Interviewer: The target is a ferredoxin family protein, with this sequence: MSEEKLYAGIPRREIPWYPRINYELCIGCGQCYNFCPHGVYEWDEEKDRPVVVNPYECVIGCVACGKICDQDAISFPKKEEINDLIKRLREKYAHEKGGSGPGG

The starting minibinder is: SSEDKEYVKKIAKELMEKYRDKYKKYLKKMPPEQRIDKFADAVLEMVYGNLFEMGLPPLLEEYREEVEKMIKKGLEKILEEIQ

Modelled complex:
């Protein structure tokens, strides 16, 4: 198996936190692409618009590009839903990784 | 508490330094009248996301105004370097 990116022992791909672009609203201004330092976006030269190419490089809980976007074209899941999911996944993987250890 | 506030400010300062060159590049492209307020909101949300990922989102919300002032002051310094 190839090596997997982990978040607190959870495979990062099981946590669906990343920007979602509504292309009906996006005007191709490039602000999200230019702002994000995490490599989440690349630029589509043919369509002159951003593309989410590395969704799992997005910092869980970060909505900065949504604030930057003047067209409100970028959305994220609700933080409460993601927090609840993470709690369930931490329980799932705690026994496989050894968790906080016996007696804890 | 004042210990929690200083910790949140420390993390925000570290993130500002870590991504300083990216922020400078972005600020060069923004209209001057929008550079501080809009960009500070975005940086604050990035700090909030990092604190959320560390398990600390209530701390940022409690100290939001002071952290925002610190971020804006740092961005003004970056703008002076661009000039």
């Amino acid at each position: 198996m190839s090596e997997e990116k982990l978040y607190a022992g959870i495979p990062r791909r099981e946590i669906p936190w990343y920007p979602r672009i509504n292309y009906e609203l996006c005007i191709g201004c490039g602000q999200c692409y230019n702002f994000c330092p995490h490599g989440v976006y690349e630029w589509d030269e043919e369509k002159d618009r951003p593309v989410v190419v590395n969704p799992y490089e997005c910092v869980i809980g970060c909505v900065a590009c949504g604030k930057i976007c003047d067209q409100d074209a970028i959305s994220f899941p609700k933080k409460e839903e993601i927090n609840d999911l993470i709690k369930r996944l931490r329980e799932k993987y705690a026994h496989e990784k050894g968790g906080s250890g016996p007696g804890g | 508490s004042s210990e929690d506030k200083e910790y949140v400010k420390k993390i925000a300062k570290e993130l500002m330094e870590k991504y300083r060159d990216k922020y400078k590049k972005y600020l060069k492209k923004m209209p001057p009248e929008q550079r501080i307020d809009k960009f500070a909101d975005a940086v604050l949300e990035m700090v909030y996301g990092n604190l959320f990922e560390m398990g600390l989102p209530p701390l940022l919300e409690e100290y939001r105004e002071e952290v925002e002032k610190m971020i804006k002051k740092g961005l003004e310094k970056i703008l002076e370097e661009i000039q």

Designer: All the structures and binding effects here come from computation, not measurement.

Interviewer: What does K29N+G49I do to the binder?

Designer: It ranks far worse than the start, with no reliable bound pose. Lys29 in helix 1 only grazes the target's Asn34, while Gly49 in helix 2 lies by the target's loop from Val59 to Cys62. Isoleucine may not fit there, though either swap could be responsible.

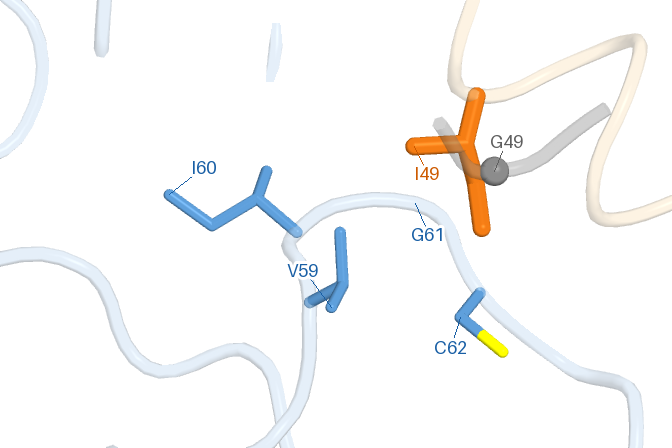
G49I beside target Val59 to Cys62, with the old side chain gray, the new one orange and target residues blue. Only one of the repeated predictions is pictured each time, with dashes for its possible hydrogen bonds; the text goes by what most predictions agree on, which may be fewer bonds.

Interviewer: And M30I+G49K?

Designer: This also ranks far worse, without a dependable pose. The binder's loop residue Met30 only brushes the target's Gln31. Both mutants replace Gly49, which makes it the likelier cause.

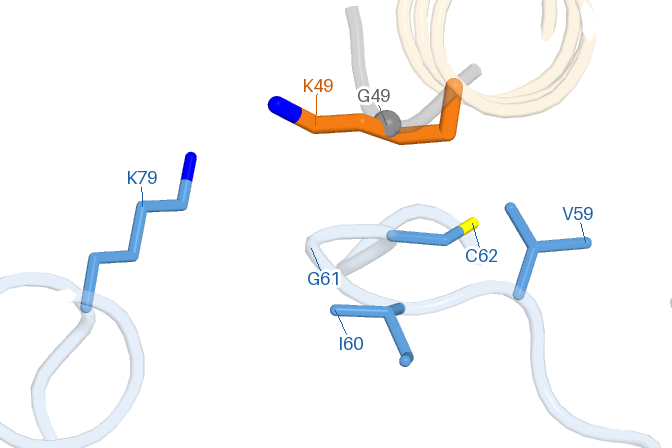
G49K with target Val59 to Cys62 and Lys79.

Interviewer: What about F52L, in helix 2?

Designer: It ranks about level with the start, which we keep. Phe52 rests against the target's Ile60, Gly61 and Asn83; leucine trades Gly61 for Ile86. Either hydrophobic side chain seems to suit this patch.

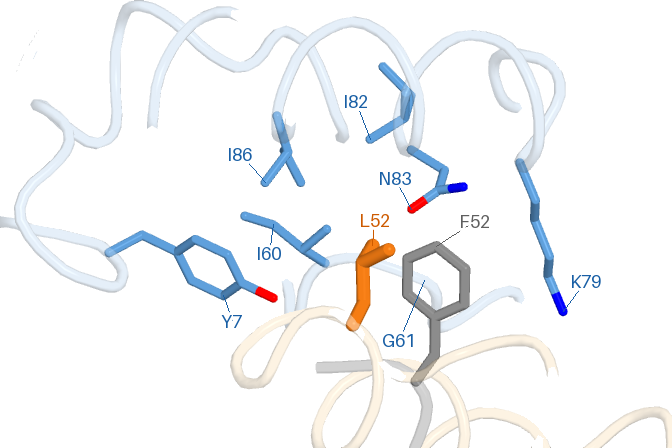
F52L with target Ile60, Gly61, Asn83 and Ile86.

Interviewer: How does K22R fare, in helix 1?

Designer: It ranks better and becomes the best design so far. Lys22 lies against the target's Phe35, Cys36 and Pro37. Arginine stays against Pro37 and hydrogen-bonds to the backbone of Asn34 and Cys36. Its guanidinium group can donate to several carbonyls at once, which probably explains the gain.

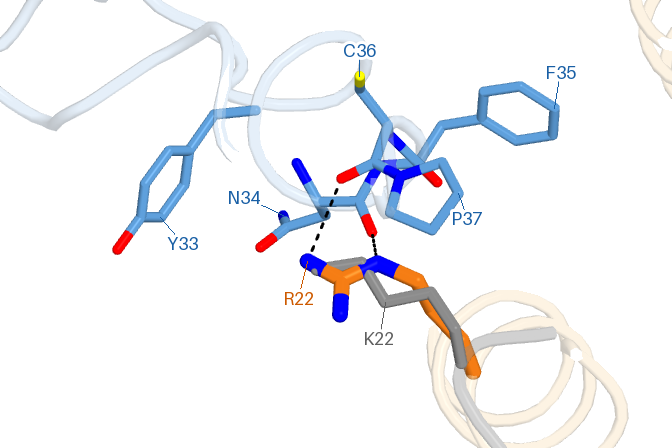
K22R with target Asn34, Cys36 and Pro37.

Interviewer: And Y26V, a helical turn along?

Designer: That ranks better, so it joins Arg22. Tyr26 hydrogen-bonds to the target's Gln31 and touches Asn34 and Ile68; valine keeps only Asn34. Meanwhile, the binder's Met30 reaches Ile68 and its Asp41 reaches Lys67. The smaller side chain may let the helices settle differently, but the contacts give no clear explanation.

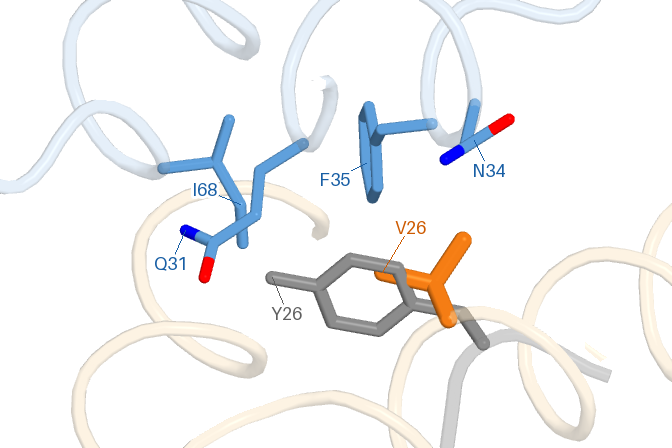
Y26V with target Gln31, Asn34 and Ile68.

Interviewer: What happens with A42T, in helix 2?

Designer: The mutant ranks worse and is dropped. Threonine meets the same target residues as alanine: Phe35, Ala64 and Ile68. Elsewhere, binder Met30 loses Ile68, and binder Glu45 loses its salt bridge to Lys79, so the extra bulk may disturb the surrounding fit.

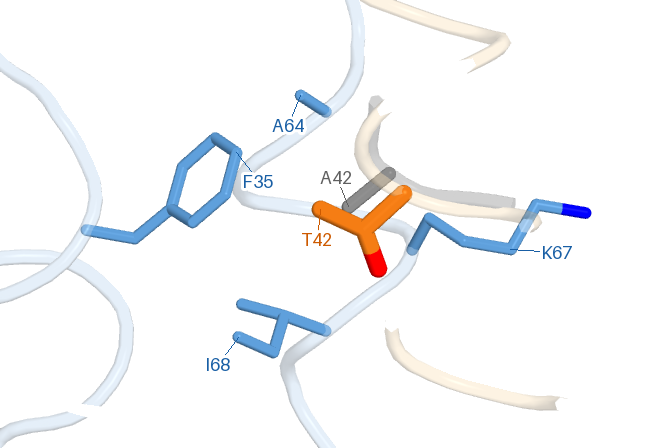
A42T with target Phe35, Ala64 and Ile68.

Interviewer: Take R22W+K38L+D41Y+M46V.

Designer: It ranks far worse. Trp22 hydrogen-bonds to the target's Phe35 backbone, replacing arginine's bonds to Asn34 and Cys36. Leu38 touches Ile68 but cannot form lysine's salt bridge to Asp70. Tyr41 stays against Lys67, and Val46 keeps Phe35 but loses Pro37. Several losses could contribute.

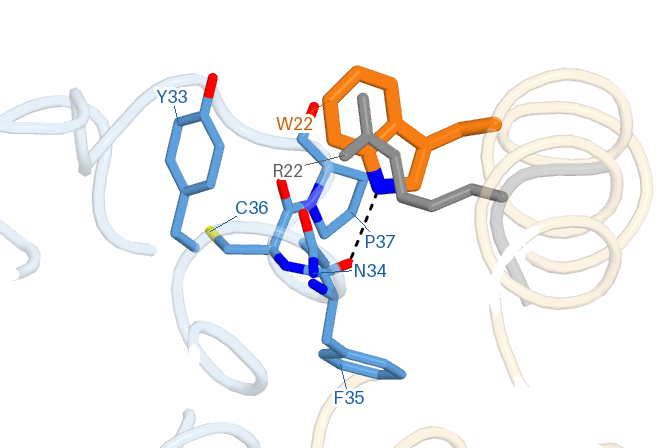
R22W with target Asn34 to Pro37.

Interviewer: What about E45Y?

Designer: It ranks worse than the best design so far. Glu45 lies along the target's Val63, Ala64 and Lys67 and pairs with Lys79. Tyrosine keeps only Val63 and Lys67. An acid plausibly suits these lysines better than a neutral ring.

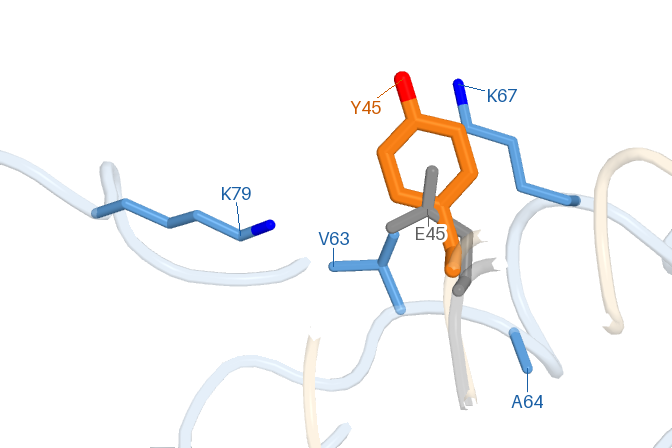
E45Y with target Val63, Ala64, Lys67 and Lys79.

Interviewer: And R22Y+Y23H+A42S+F52M?

Designer: That ranks far worse, and no trustworthy pose emerges. It removes Arg22's guanidinium, puts more polar residues at 23 and 42 beside the target's Phe35, and replaces the ring against its Ile60. Their effects can't be separated.

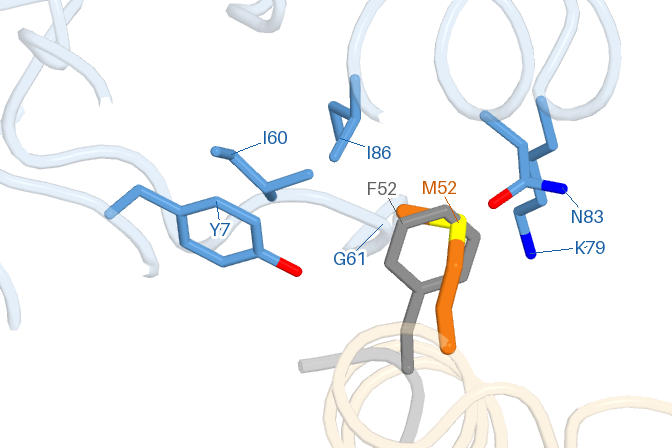
F52M with target Ile60, Gly61 and Asn83.

Interviewer: How does E3Y+Y23F+A42T+V43I do?

Designer: It ranks better, and all four swaps carry forward. Phe23 touches the target's Phe35 as tyrosine did, Thr42 keeps alanine's partners, and neither Tyr3 nor Ile43 makes steady target contact. Binder Glu53 gains Val59 and a backbone hydrogen bond to Tyr7, while Glu45 loses its Lys79 salt bridge. Since A42T alone ranks worse, the other swaps apparently offset or accommodate it.

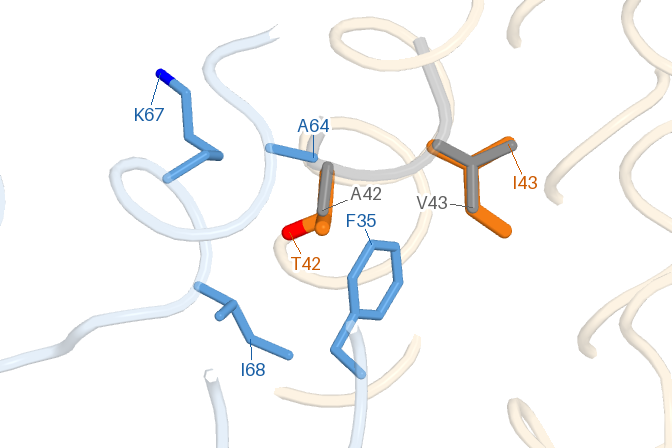
A42T and V43I with target Phe35, Ala64 and Ile68.

Interviewer: What comes of F23I+Y48W?

Designer: The mutant ranks far worse, with no convincing pose. It removes the ring against the target's Phe35 and enlarges helix 2's Tyr48, which only skims the target's Lys79. Lost aromatic contact or added bulk could be responsible.

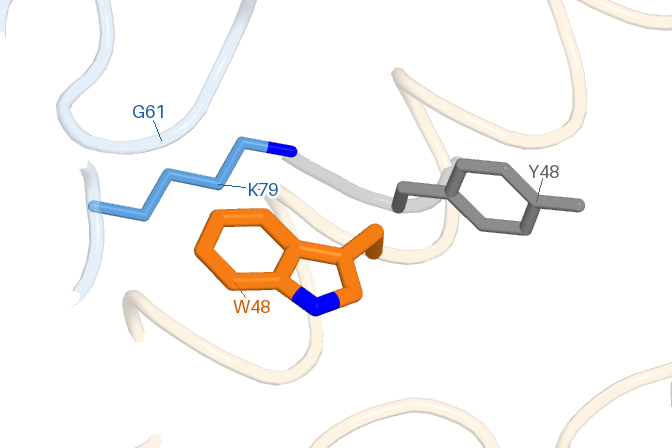
Y48W with target Gly61 and Lys79.

Interviewer: And G49K by itself?

Designer: It ranks far worse, again without a reliable pose, so this swap alone is enough. Having no side chain, glycine probably lets helix 2 approach the target's Val59 to Cys62 loop. Crowding would fit the isoleucine mutant too.

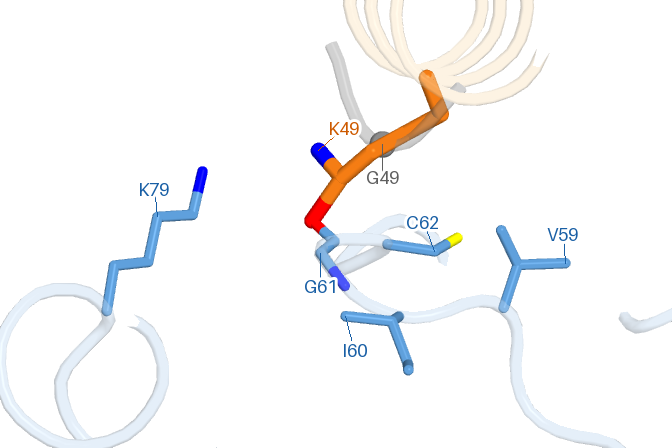
G49K with target Val59 to Cys62 and Lys79.

Interviewer: What about Y19T+K38W+F39D+F52V?

Designer: That ranks far worse, and its placement is uncertain. It shrinks side chains that cover the target's Pro37 and Ile60, removes the charge paired with its Asp70, and puts an acid where Phe39 meets its hydrophobic Phe35 and Ile68. Any of these could hurt.

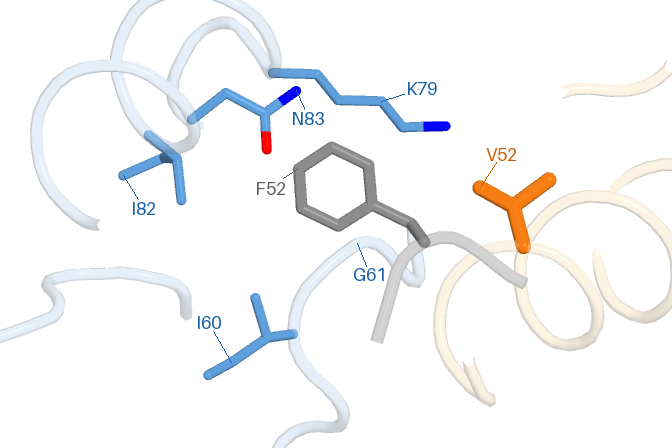
F52V, laid onto the earlier design's pose, with target Ile60, Gly61 and Ile82.

Interviewer: And V26F+E45D?

Designer: It ranks far worse, with no dependable pose. A ring returns beside the target's Asn34, and the shorter acid may not span its Val63, Ala64 and Lys67. Neither swap is isolated.

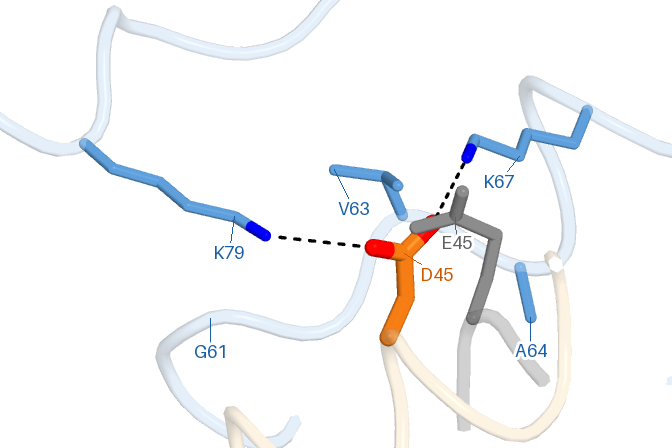
E45D with target Val63, Ala64 and Lys67.

Interviewer: What does T42I do?

Designer: It ranks worse. Isoleucine keeps the target's Phe35, Ala64 and Ile68 and adds Lys67, which binder Asp41 loses. Although the patch is hydrophobic, it seems to have limited room.

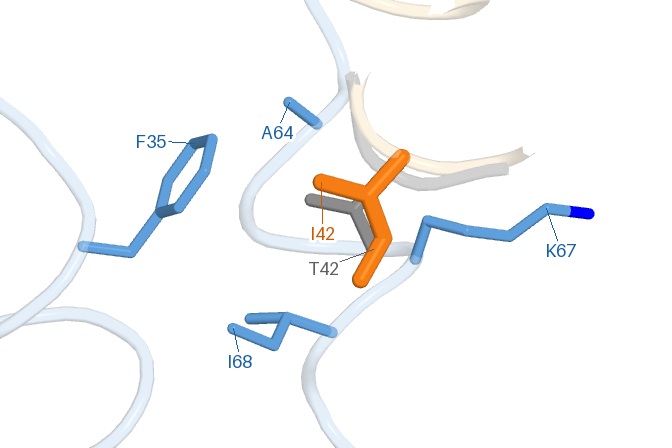
T42I with target Phe35, Ala64, Lys67 and Ile68.

Interviewer: How about Y48A+E65D?

Designer: This ranks better and is now the best design so far. Ala48 gives up tyrosine's glancing contact with the target's Lys79, and binder position 65, in helix 3, makes no steady contact before or after. Alanine favors helices, which might help, but the contacts don't explain the gain.

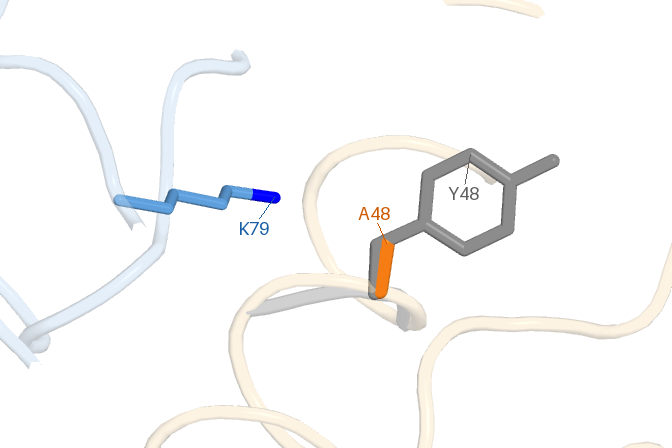
Y48A with target Lys79.

Interviewer: And F52D?

Designer: It ranks far worse. Phe52 covers the target's Ile60, Gly61, Lys79, Ile82 and Asn83. Aspartate exchanges all that for a hydrogen bond to Tyr7, and binder Glu53 loses its backbone bond to that tyrosine. Given leucine's earlier result, hydrophobic coverage seems to be what counts.

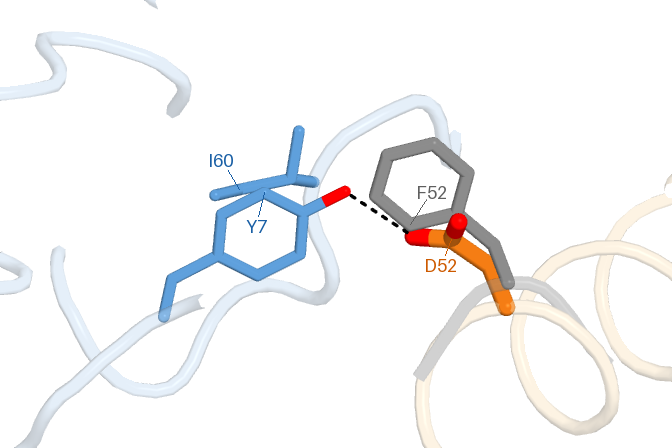
F52D, with the old binder laid onto the new pose, beside target Tyr7 and Ile60.

Interviewer: What happens with M46A?

Designer: The mutant ranks worse. Met46 reaches from helix 2 to the target's Phe35 and Pro37, whereas alanine only brushes Cys62 and Ala64. Binder Phe23 also loses Phe35. Methionine's long, flexible side chain probably fills space that alanine leaves empty.

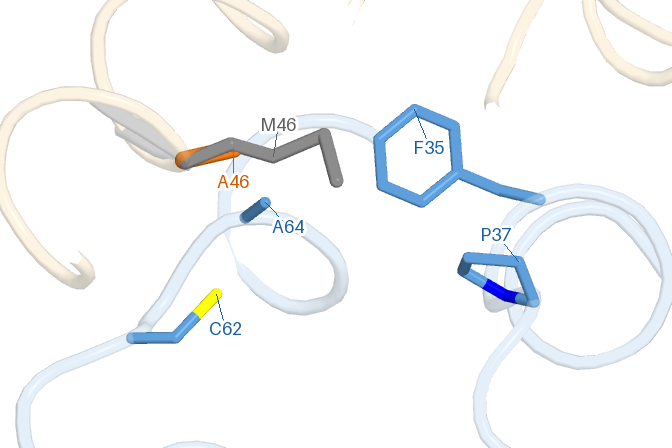
M46A with target Phe35, Pro37, Cys62 and Ala64.

Interviewer: And K38I+E45A?

Designer: It ranks far worse, and the pose shifts. Ile38 meets the target's Phe35, Ala64 and Ile68 but has no salt bridge to Asp70. Ala45 touches Cys62 in place of Val63, Ala64 and Lys67. These long, charged side chains may help position helix 2, though their roles aren't separated.

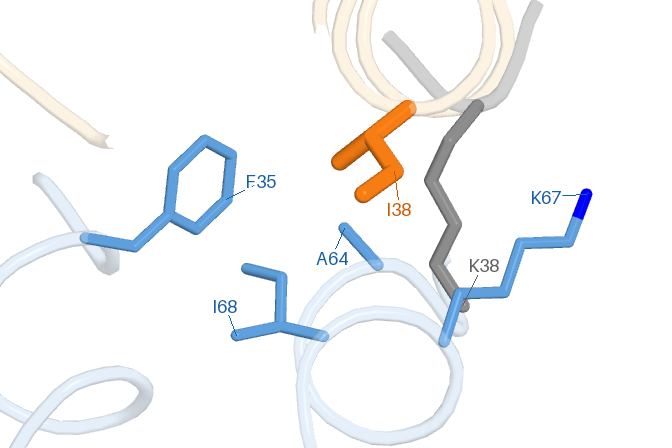
K38I, with the old binder laid onto the new pose, beside target Phe35, Ala64 and Ile68.

Interviewer: Which design comes out on top?

Designer: The one carrying E3Y+K22R+Y23F+Y26V+A42T+V43I+Y48A+E65D. It ranks far better than the start, with a confidently predicted interface: SSYDKEYVKKIAKELMEKYRDRFKKVLKKMPPEQRIDKFADTILEMVAGNLFEMGLPPLLEEYRDEVEKMIKKGLEKILEEIQ

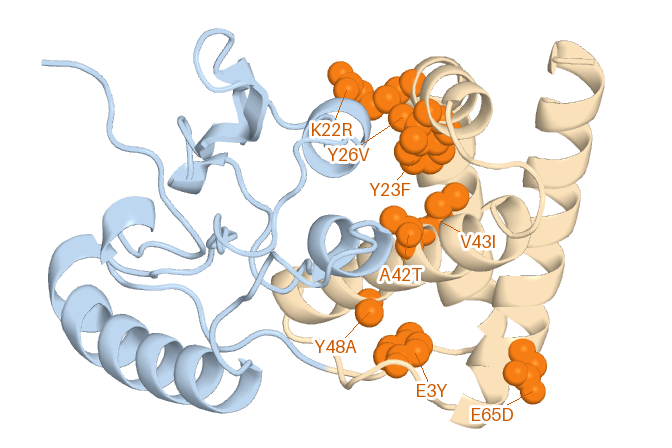
The final complex, with the target pale blue, the binder pale orange and side chains that differ from the start as orange spheres.

Interviewer: So what does this target want from a binder?

Designer: The predictions favor hydrophobic cover over the target's Phe35, Pro37 and Ile68, supplied by binder Tyr19, Phe23, Phe39 and Met46, with a small residue at 42. They favor phenylalanine or leucine at 52 against the target's Ile60, and glycine at 49 beside that loop.

Among polar contacts, they favor Arg22 bonding to the target's backbone at Asn34 and Cys36. The better designs also keep Glu45 along its Lys67, Lys38 paired with its Asp70, and Glu53 against its Tyr7. Valine is preferred to tyrosine at 26, and 48 needs no ring.

They argue against bulk at 49, isoleucine at 42, tyrosine at 45, trimming Met46 to alanine, and putting an acid at 52.